A proline at the junction of a loop and an acidic stretch of helix marked the binding site on this target, a PemK/MazF family toxin from a type II toxin-antitoxin system of Bacillaceae. The binder was an antibody Fv. However plausible, the structures and binding effects described here were computed, not measured.

Target: MIKEKMTESMITSVLGTKRSCKRFMSPDKRVKLARDRANADQGEFFFAKAKMSNGDVIPRPVFIIGKNEDSNDTEDVIVCSCTKSPARTLYDVEVQLKKKTSVRTNKIYTIHRDQMVFKINHNLPDEVIDSIIEKATQSVQKDPR

Starting Fv: VH: QVQLQESGPGLVKPSETLSLTCTVSGFSVSSYNLHWVRQAPGKGLEWLGVITYKGSTYYNTPFTSRLTISVDTSKNQFSLKLSSVTAADTAVYYCARSSPSNSNHWGQGTLVTVSS VL: EIVLTQSPDFQSVTPKEKVTITCRASQSVGRFLHWYQQKPDQSPKLLIKHASTLESGIPSRFSGSGSGTDFTLTINSLEAEDAATYYCQQYYTYPLTFGQGTKLEIK

In silico complex, binder last:
């Protein structure tokens, strides 16, 4: 009845998997993602494809600690990793996203903006956001000795 | 010197809108998070809401349909409007600012009585 | 919404004694908790920020401790001017919430 059914069958046959058909993103979602990636700045949370120390790429939440302020350096962001595990160390900050999440403020790395999958919305007070940023700064601050 | 001062009518009739203004000095309203807190006579503190320096508003759950917090940068003021008031809205109303570095400054408070 | 429950609601205390007030959160707030003092007919005054940091100008007899769900305000040697109502307040997530208050009176 619907032309889409024949098109979907032909796509599945050519691509060989159902997952290829599920990956189509609507034009509105693509525009939103592109805008969110471009505007990503300090204090925001994203779900991102992160490279682990063993080389595996695993999707996980990240928190942006780097400022978006240099017109010559626009492809990357500096982030902290996040985990669902409870806070364990001096540099872990627990926050309430959709689920309880620990920001590991001393686990600092750079990702390309194209590694970000979607922006994580939250209602955290600015004071909490700034506390995370301050903790990250402290984790790399010169030892005062 | 940072100062916040509440102003507005001390008496409001039931079903009308409570309207208060906080006039500030020593800082710009556009640079801080700006809160309203109230305290009914003999009761504890109740957070009403905030307007953030980026212009986002967050309201306490019972007030989401009745409360509006807004800012007027040209007058260096921010305001509260609470619609459809009842006697339960009788309280001392405080304005306050906060910053991420722990700067908490409060006005002196103003009593608003809701009565016929 | 995070509920903060203070204990005790009321305490009558002899000067120079140690006073302990507790605040229990219905879920973890990390260290995102303030303590306020409010005297009659006055605005609340910040005493302790971020669970344990003493606000500038507050006497060293005040201290705060705790994280997660259990917090304590301590007054190590009560002075007469410490008669007031004390509130904890979480700023971990919106809506911000206060405890119900603890009133201290001097015997």
């Amino acid at each position: 009845m619907i032309k889409e059914k024949m098109t979907e069958s032909m796509i599945t046959s050519v691509l060989g998997t159902k997952r290829s058909c599920k990956r189509f993103m609507s034009p509105d979602k693509r525009v939103k993602l592109a805008r969110d990636r471009a505007n990503a700045d300090q204090g925001e949370f994203f779900f991102a494809k992160a490279k682990m120390s063993n080389g595996d790429v695993i999707p996980r939440p990240v928190f942006i600690i780097g400022k978006n302020e240099d017109s010559n350096d626009t492809e990357d962001v500096i982030v902290c990793s996040c985990t669902k595990s409870p806070a364990r160390t001096l540099y872990d900050v627990e926050v309430q996203l959709k689920k309880k999440t620990s920001v590991r403020t001393n686990k600092i790395y750079t990702i390309h903006r194209d590694q970000m999958v979607f922006k994580i919305n939250h209602n955290l007070p600015d004071e909490v956001i700034d506390s995370i940023i301050e903790k990250a700064t402290q984790s790399v601050q010169k030892d005062p000795r | 010197q940072v100062q916040l001062q509440e102003s507005g009518p001390g008496l409001v009739k039931p079903s009308e809108t409570l309207s208060l203004t906080c006039t500030v000095s020593g800082f710009s309203v556009s640079s801080y998070n700006l809160h309203w807190v109230r305290q009914a006579p003999g009761k504890g503190l109740e957070w009403l809401g905030v307007i953030t320096y980026k212009g986002s508003t967050y309201y306490n759950t019972p007030f989401t349909s009745r409360l509006t917090i807004s800012v007027d940068t040209s007058k260096n003021q921010f305001s509260l409007k609470l619609s459809s008031v009842t006697a339960a809205d009788t309280a001392v109303y405080y304005c306050a600012r906060s910053s991420p570095s722990n700067s908490n400054h409060w006005g002196q408070g103003t009593l608003v009585t809701v009565s016929s | 919404e995070i509920v903060l429950t203070q204990s005790p609601d009321f305490q009558s205390v002899t000067p120079k004694e140690k006073v302990t007030i507790t605040c229990r959160a219905s879920q973890s707030v990390g260290r995102f908790l303030h303590w306020y003092q409010q005297k009659p007919d006055q605005s609340p005054k910040l005493l302790i920020k971020h669970a344990s940091t003493l606000e500038s100008g507050i006497p060293s007899r005040f201290s705060g401790s705790g994280s997660g769900t259990d917090f304590t305000l301590t007054i190590n040697s009560l002075e007469a001017e410490d008669a007031a109502t004390y509130y904890c307040q979480q700023y971990y997530t919106y809506p911000l919430t206060f405890g119900q208050g603890t009133k201290l009176e001097i015997k």

Numbering is sequential along each chain. Binder residues carry a VH or VL label, and unlabelled residues belong to the target.

In the starting model, the first baseline, VL Y94 lay against loop residues N123, L124 and P125, and VL Y92 followed the strand from E94 to Q96. On the helix, VH N33 hydrogen-bonded to D126, while VL F32 covered V128 and S131.

## VL T93D + Y94F

With VL T93D + Y94F in place, the target was predicted to be engaged far worse than by the baseline. In CDR-L3, the threonine had only grazed N123 and P125, whereas the tyrosine had rested along that loop. The mutations added a charge and removed the tyrosine hydroxyl, but the mutant could not be placed reliably, so contacts could not explain the loss. The baseline stood.

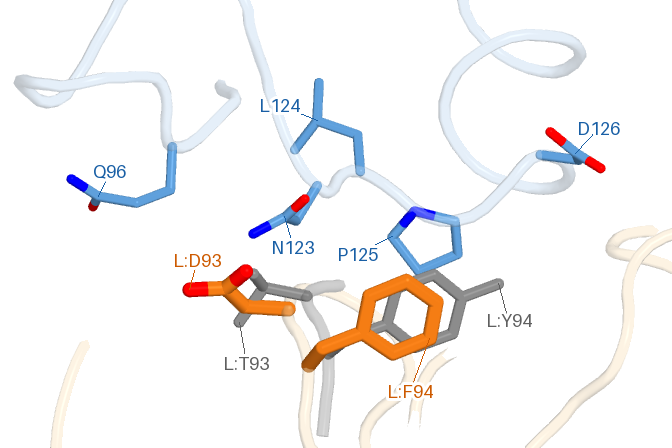
VL T93D + Y94F overlaid on the baseline pose near Q96 and N123 to D126, with old side chains gray, new ones orange and target residues blue. Dashes in these pictures mark polar contacts in a single prediction; the text counts only contacts that most of the models share.

## VH N33T

The VH N33T mutant was assessed next, and its computed binding was stronger than the baseline's. Threonine kept the CDR-H1 hydrogen bond to D126 and also packed against it, as did VH T52, although VL Y92 lost its bond to the V95 backbone. The short, branched side chain probably fitted the aspartate more closely. This mutant became the baseline.

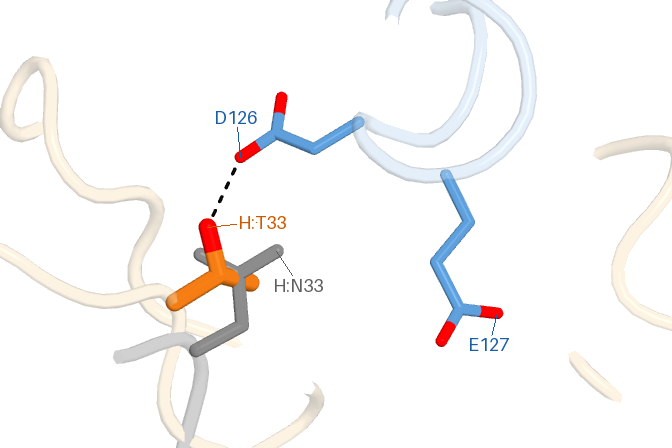
VH N33T beside D126 and E127.

## VH Y58R + VL Y91A

For this binder, VH Y58R + VL Y91A helped predicted binding. In CDR-H2, tyrosine packing against N123 gave way to arginine hydrogen bonds with N123 and the H122 backbone. In CDR-L3, alanine only skimmed E127, where the ring had leaned.

Elsewhere, VL F32 and VL H50 reached E127, and VH K54 bonded to the Q42 backbone. Removing the ring may have let neighbours close around the glutamate, but neither mutation could be credited alone. Both were carried forward.

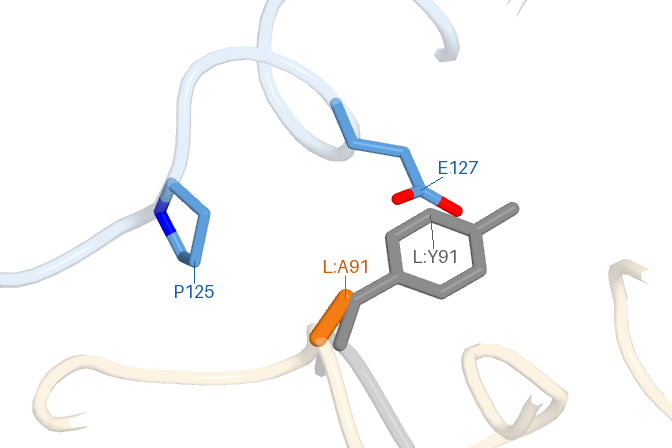
VL Y91A beside P125 and E127.

## VH R58L + N102H

As a result of VH R58L + N102H, modelled affinity was lost. Leucine touched I2 and N123 but could not replace the arginine's hydrogen bonds. The CDR-H3 histidine brushed E127, whereas asparagine had made no lasting contact. The pose also shifted, and VL T93 lost a bond to the N123 backbone. Poorer polar pairing with the loop was a plausible cause, and the baseline was retained.

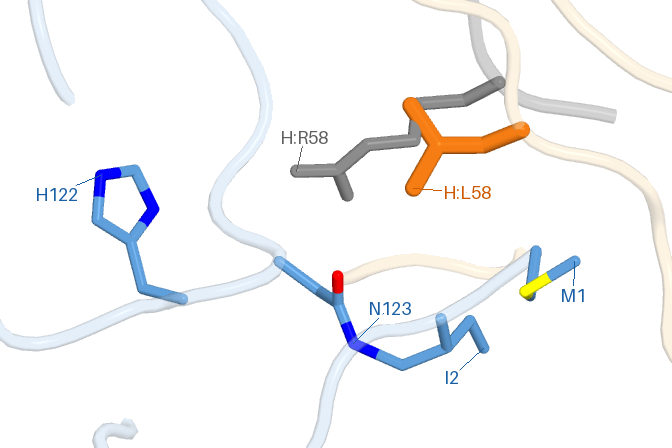
VH R58L with M1, I2, H122 and N123.

## VL Y94N + P95I

According to the prediction, the VL Y94N + P95I mutant bound far worse than the baseline. The tyrosine had combined loop packing with backbone hydrogen bonding to N123. VL P95 had no persistent target contact, but proline restricts the backbone and may have shaped CDR-L3. No trustworthy pose emerged to test that idea, and both mutations were dropped.

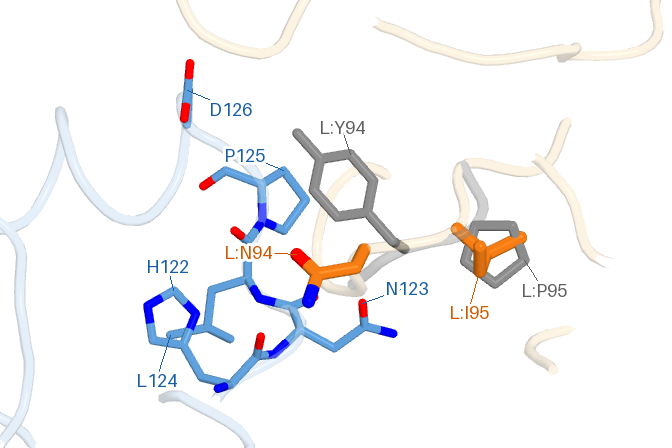
VL Y94N + P95I overlaid on the baseline pose beside H122 to D126.

## VH R58D + VL G30Q

After VH R58D + VL G30Q, the binder showed a predicted gain in affinity over the baseline. Aspartate gave up the bond to H122 but kept one to N123, which VH S56 now also engaged. In CDR-L1, glutamine reached the E94 backbone where glycine had made no stable contact, and VL Y92 bonded there too.

These hydrogen bonds apparently outweighed reduced packing at D126 and the loss of the VL H50 bond to E127. The pair entered the baseline, suggesting that VH position 58 did not need a positive charge.

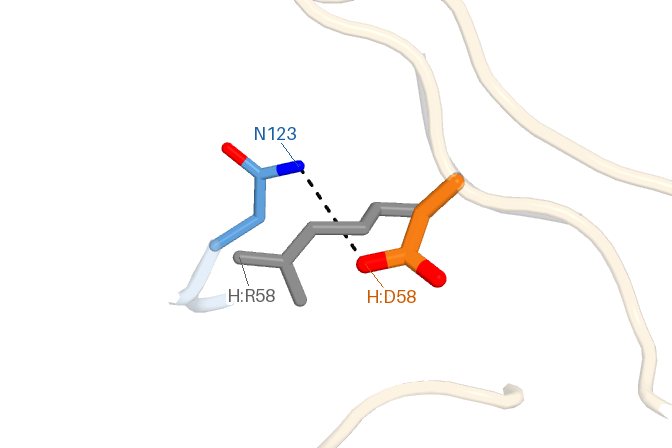
VH R58D beside N123, with the previous binder overlaid on the new pose.

## VH D58I + VL Q30Y

With VH D58I + VL Q30Y in place, modelled engagement was far poorer than the baseline's. Isoleucine made no sustained contact, and N123 lost its bonds to both the aspartate and VH S56. Tyrosine lay against E94 and K100 and bonded to Q96, but the bonds to the E94 backbone disappeared. The new packing seemingly could not compensate, and neither mutation was kept.

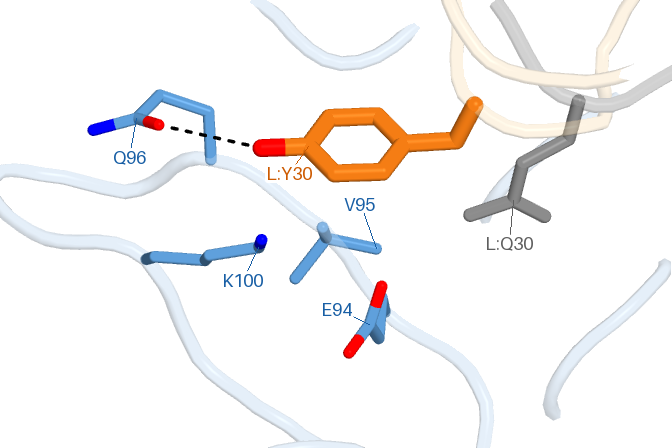
VL Q30Y with E94, V95, Q96 and K100.

## VL Y94N

VL Y94N was assessed alone, and its predicted binding was far weaker than the baseline's. Asparagine hydrogen-bonded to the N123 backbone but surrendered the ring's packing across N123, L124 and P125. VH S56 and VH D58 also lost their bonds to N123. This single mutation suggested that the tyrosine both covered the loop and helped align it with CDR-H2. The tyrosine stayed.

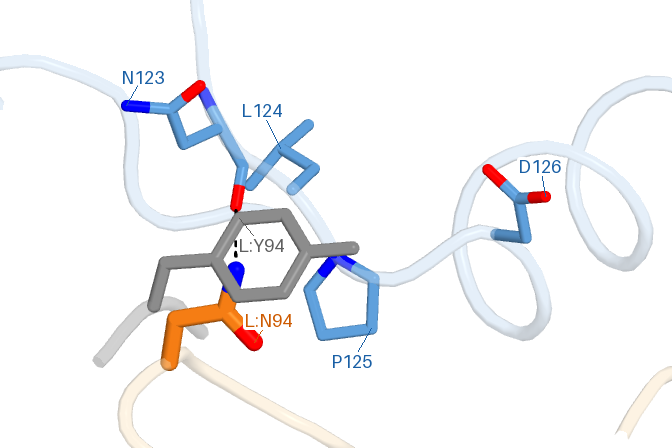
VL Y94N beside N123, L124, P125 and D126.

## VL F32R + A91L

For this binder, VL F32R + A91L greatly hindered computed binding. Arginine retained the phenylalanine's contacts with E127 and V128 and hydrogen-bonded to S131, while leucine, like alanine, touched E127. That glutamate exchanged VL H34 for VL H50 as a partner, and VL Y92 lost its bond to E94. A flexible, charged chain may have covered the helix poorly, or leucine may have crowded it. The baseline was unchanged.

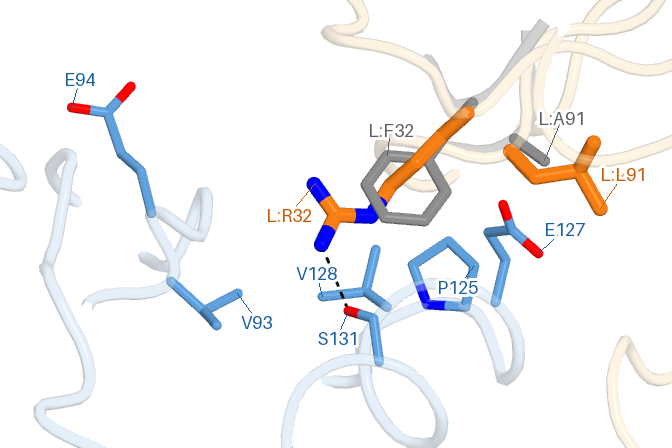
VL F32R + A91L with V93, E94, P125, E127, V128 and S131.

## VH P100H + VL A91F

As a result of VH P100H + VL A91F, much predicted affinity was lost. Histidine kept the proline's contact with D130 and extended to E134. The new phenylalanine met E127, but VL F32 no longer did, and VH S56 released N123. Renewed bulk beside E127 or a looser CDR-H3 could have been responsible. The pair was discarded.

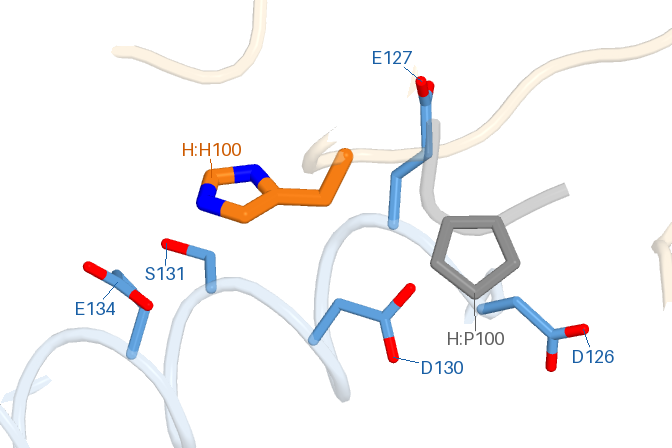
VH P100H with D126, E127, D130, S131 and E134.

## VH T57I + VL Y94K

According to the calculation, VH T57I + VL Y94K bound far less well than the baseline. The backbone hydrogen bond from VH T57 to N123 vanished, along with the bonds from VH S56 and VH D58. Lysine bonded to N123 backbone to backbone and touched N123 and P125, but missed L124. This resembled the disruption seen with VL Y94N, although isoleucine may have contributed. Neither mutation was adopted.

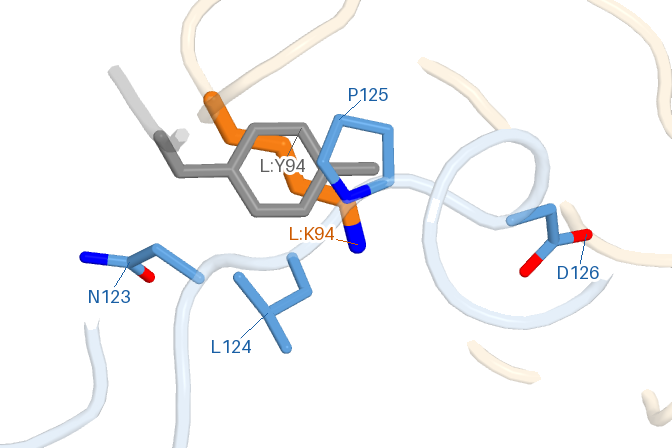
VL Y94K beside N123, L124, P125 and D126.

## VH T33S + S98V

After VH T33S + S98V, expected affinity rose above the baseline's. Serine preserved the threonine's hydrogen bond to D126, so a small hydroxyl side chain appeared sufficient. In CDR-H3, VH S98 had scarcely reached D126, and valine made no consistent contact. Meanwhile, VH Y53 regained its packing against D126 and VL H50 its bond to E127, suggesting an indirect benefit through loop positioning. Both mutations joined the baseline.

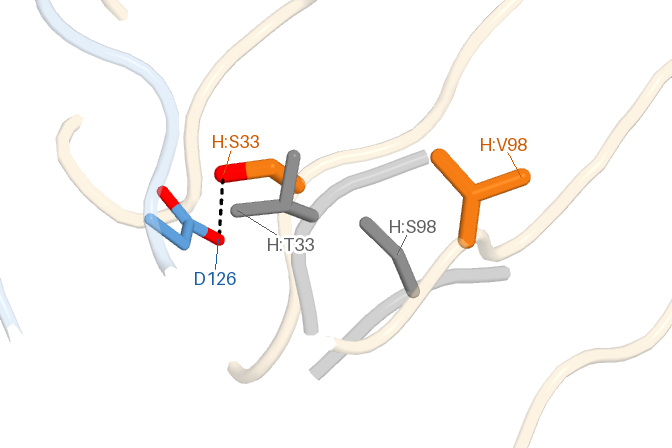
VH T33S + S98V near D126.

## VH K54I

With VH K54I in place, the target was predicted to be held far more weakly than by the baseline. This CDR-H2 lysine had formed a salt bridge with E44 and a hydrogen bond to the Q42 backbone. Isoleucine merely rested against E44, probably leaving the carboxylate partly shielded from water without a countercharge. The lysine was retained.

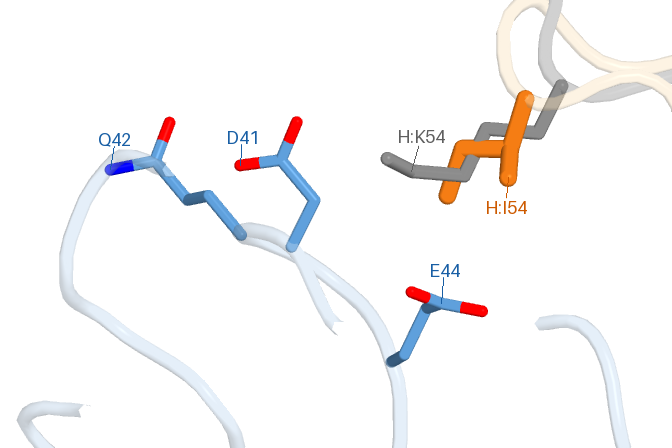
VH K54I with D41, Q42 and E44.

## VL A91S + Y92L

When VL A91S + Y92L was assessed, its modelled binding was weaker than the baseline's. Serine added a hydrogen bond to the existing contact with E127. Leucine, however, made only glancing contacts, losing the tyrosine's bond to the E94 backbone and its packing against V95. The loss along the strand probably outweighed the new bond, and the baseline stood.

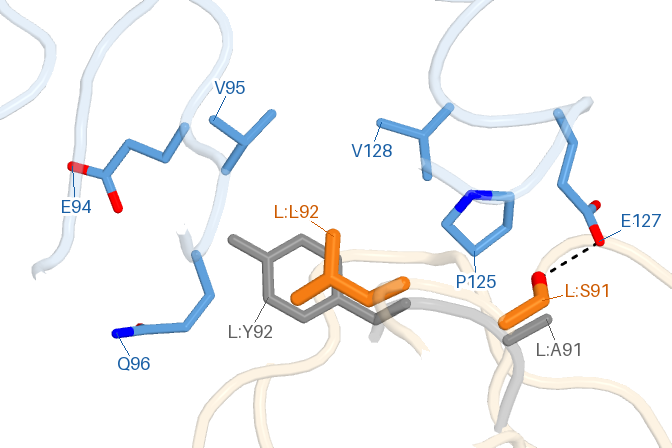
VL A91S + Y92L with E94 to Q96, P125, E127 and V128.

## The resulting design

The best design overall carried VH N33S + Y58D + S98V and VL G30Q + Y91A. Its interface was confidently modelled, and it was predicted to bind far better than the starting Fv.

Final Fv: VH: QVQLQESGPGLVKPSETLSLTCTVSGFSVSSYSLHWVRQAPGKGLEWLGVITYKGSTDYNTPFTSRLTISVDTSKNQFSLKLSSVTAADTAVYYCARVSPSNSNHWGQGTLVTVSS VL: EIVLTQSPDFQSVTPKEKVTITCRASQSVQRFLHWYQQKPDQSPKLLIKHASTLESGIPSRFSGSGSGTDFTLTINSLEAEDAATYYCQQAYTYPLTFGQGTKLEIK

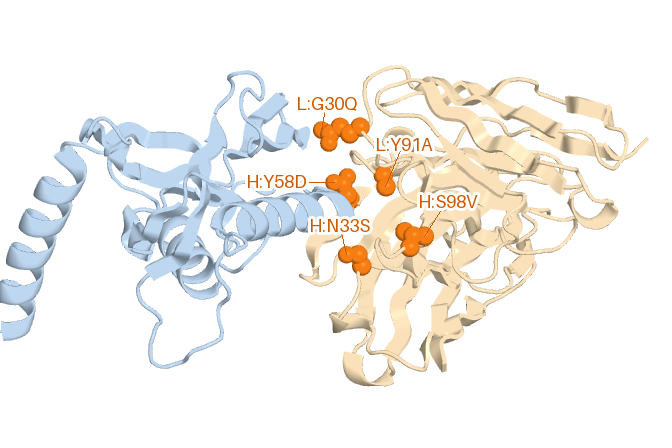
The final complex, with the target pale blue, the binder pale orange and side chains that differ from the start as orange spheres.

The predictions most clearly favored two residues tested by single mutations: tyrosine at VL 94, spanning N123 to P125, and lysine at VH 54, pairing with E44. They also favored a small hydroxyl side chain at VH 33 for D126.

Paired mutations gave less direct support for a hydrogen-bonding side chain at VH 58 facing N123, for VL Q30 and VL Y92 along the E94 backbone, and for aromatic VL F32 with small VL A91 beside E127. The changes to avoid were aliphatic replacements for the polar partners of E44 and N123, added bulk at VL 91, and removal of the aromatic rings at VL 32, 92 and 94, even when the replacement offered a new hydrogen bond.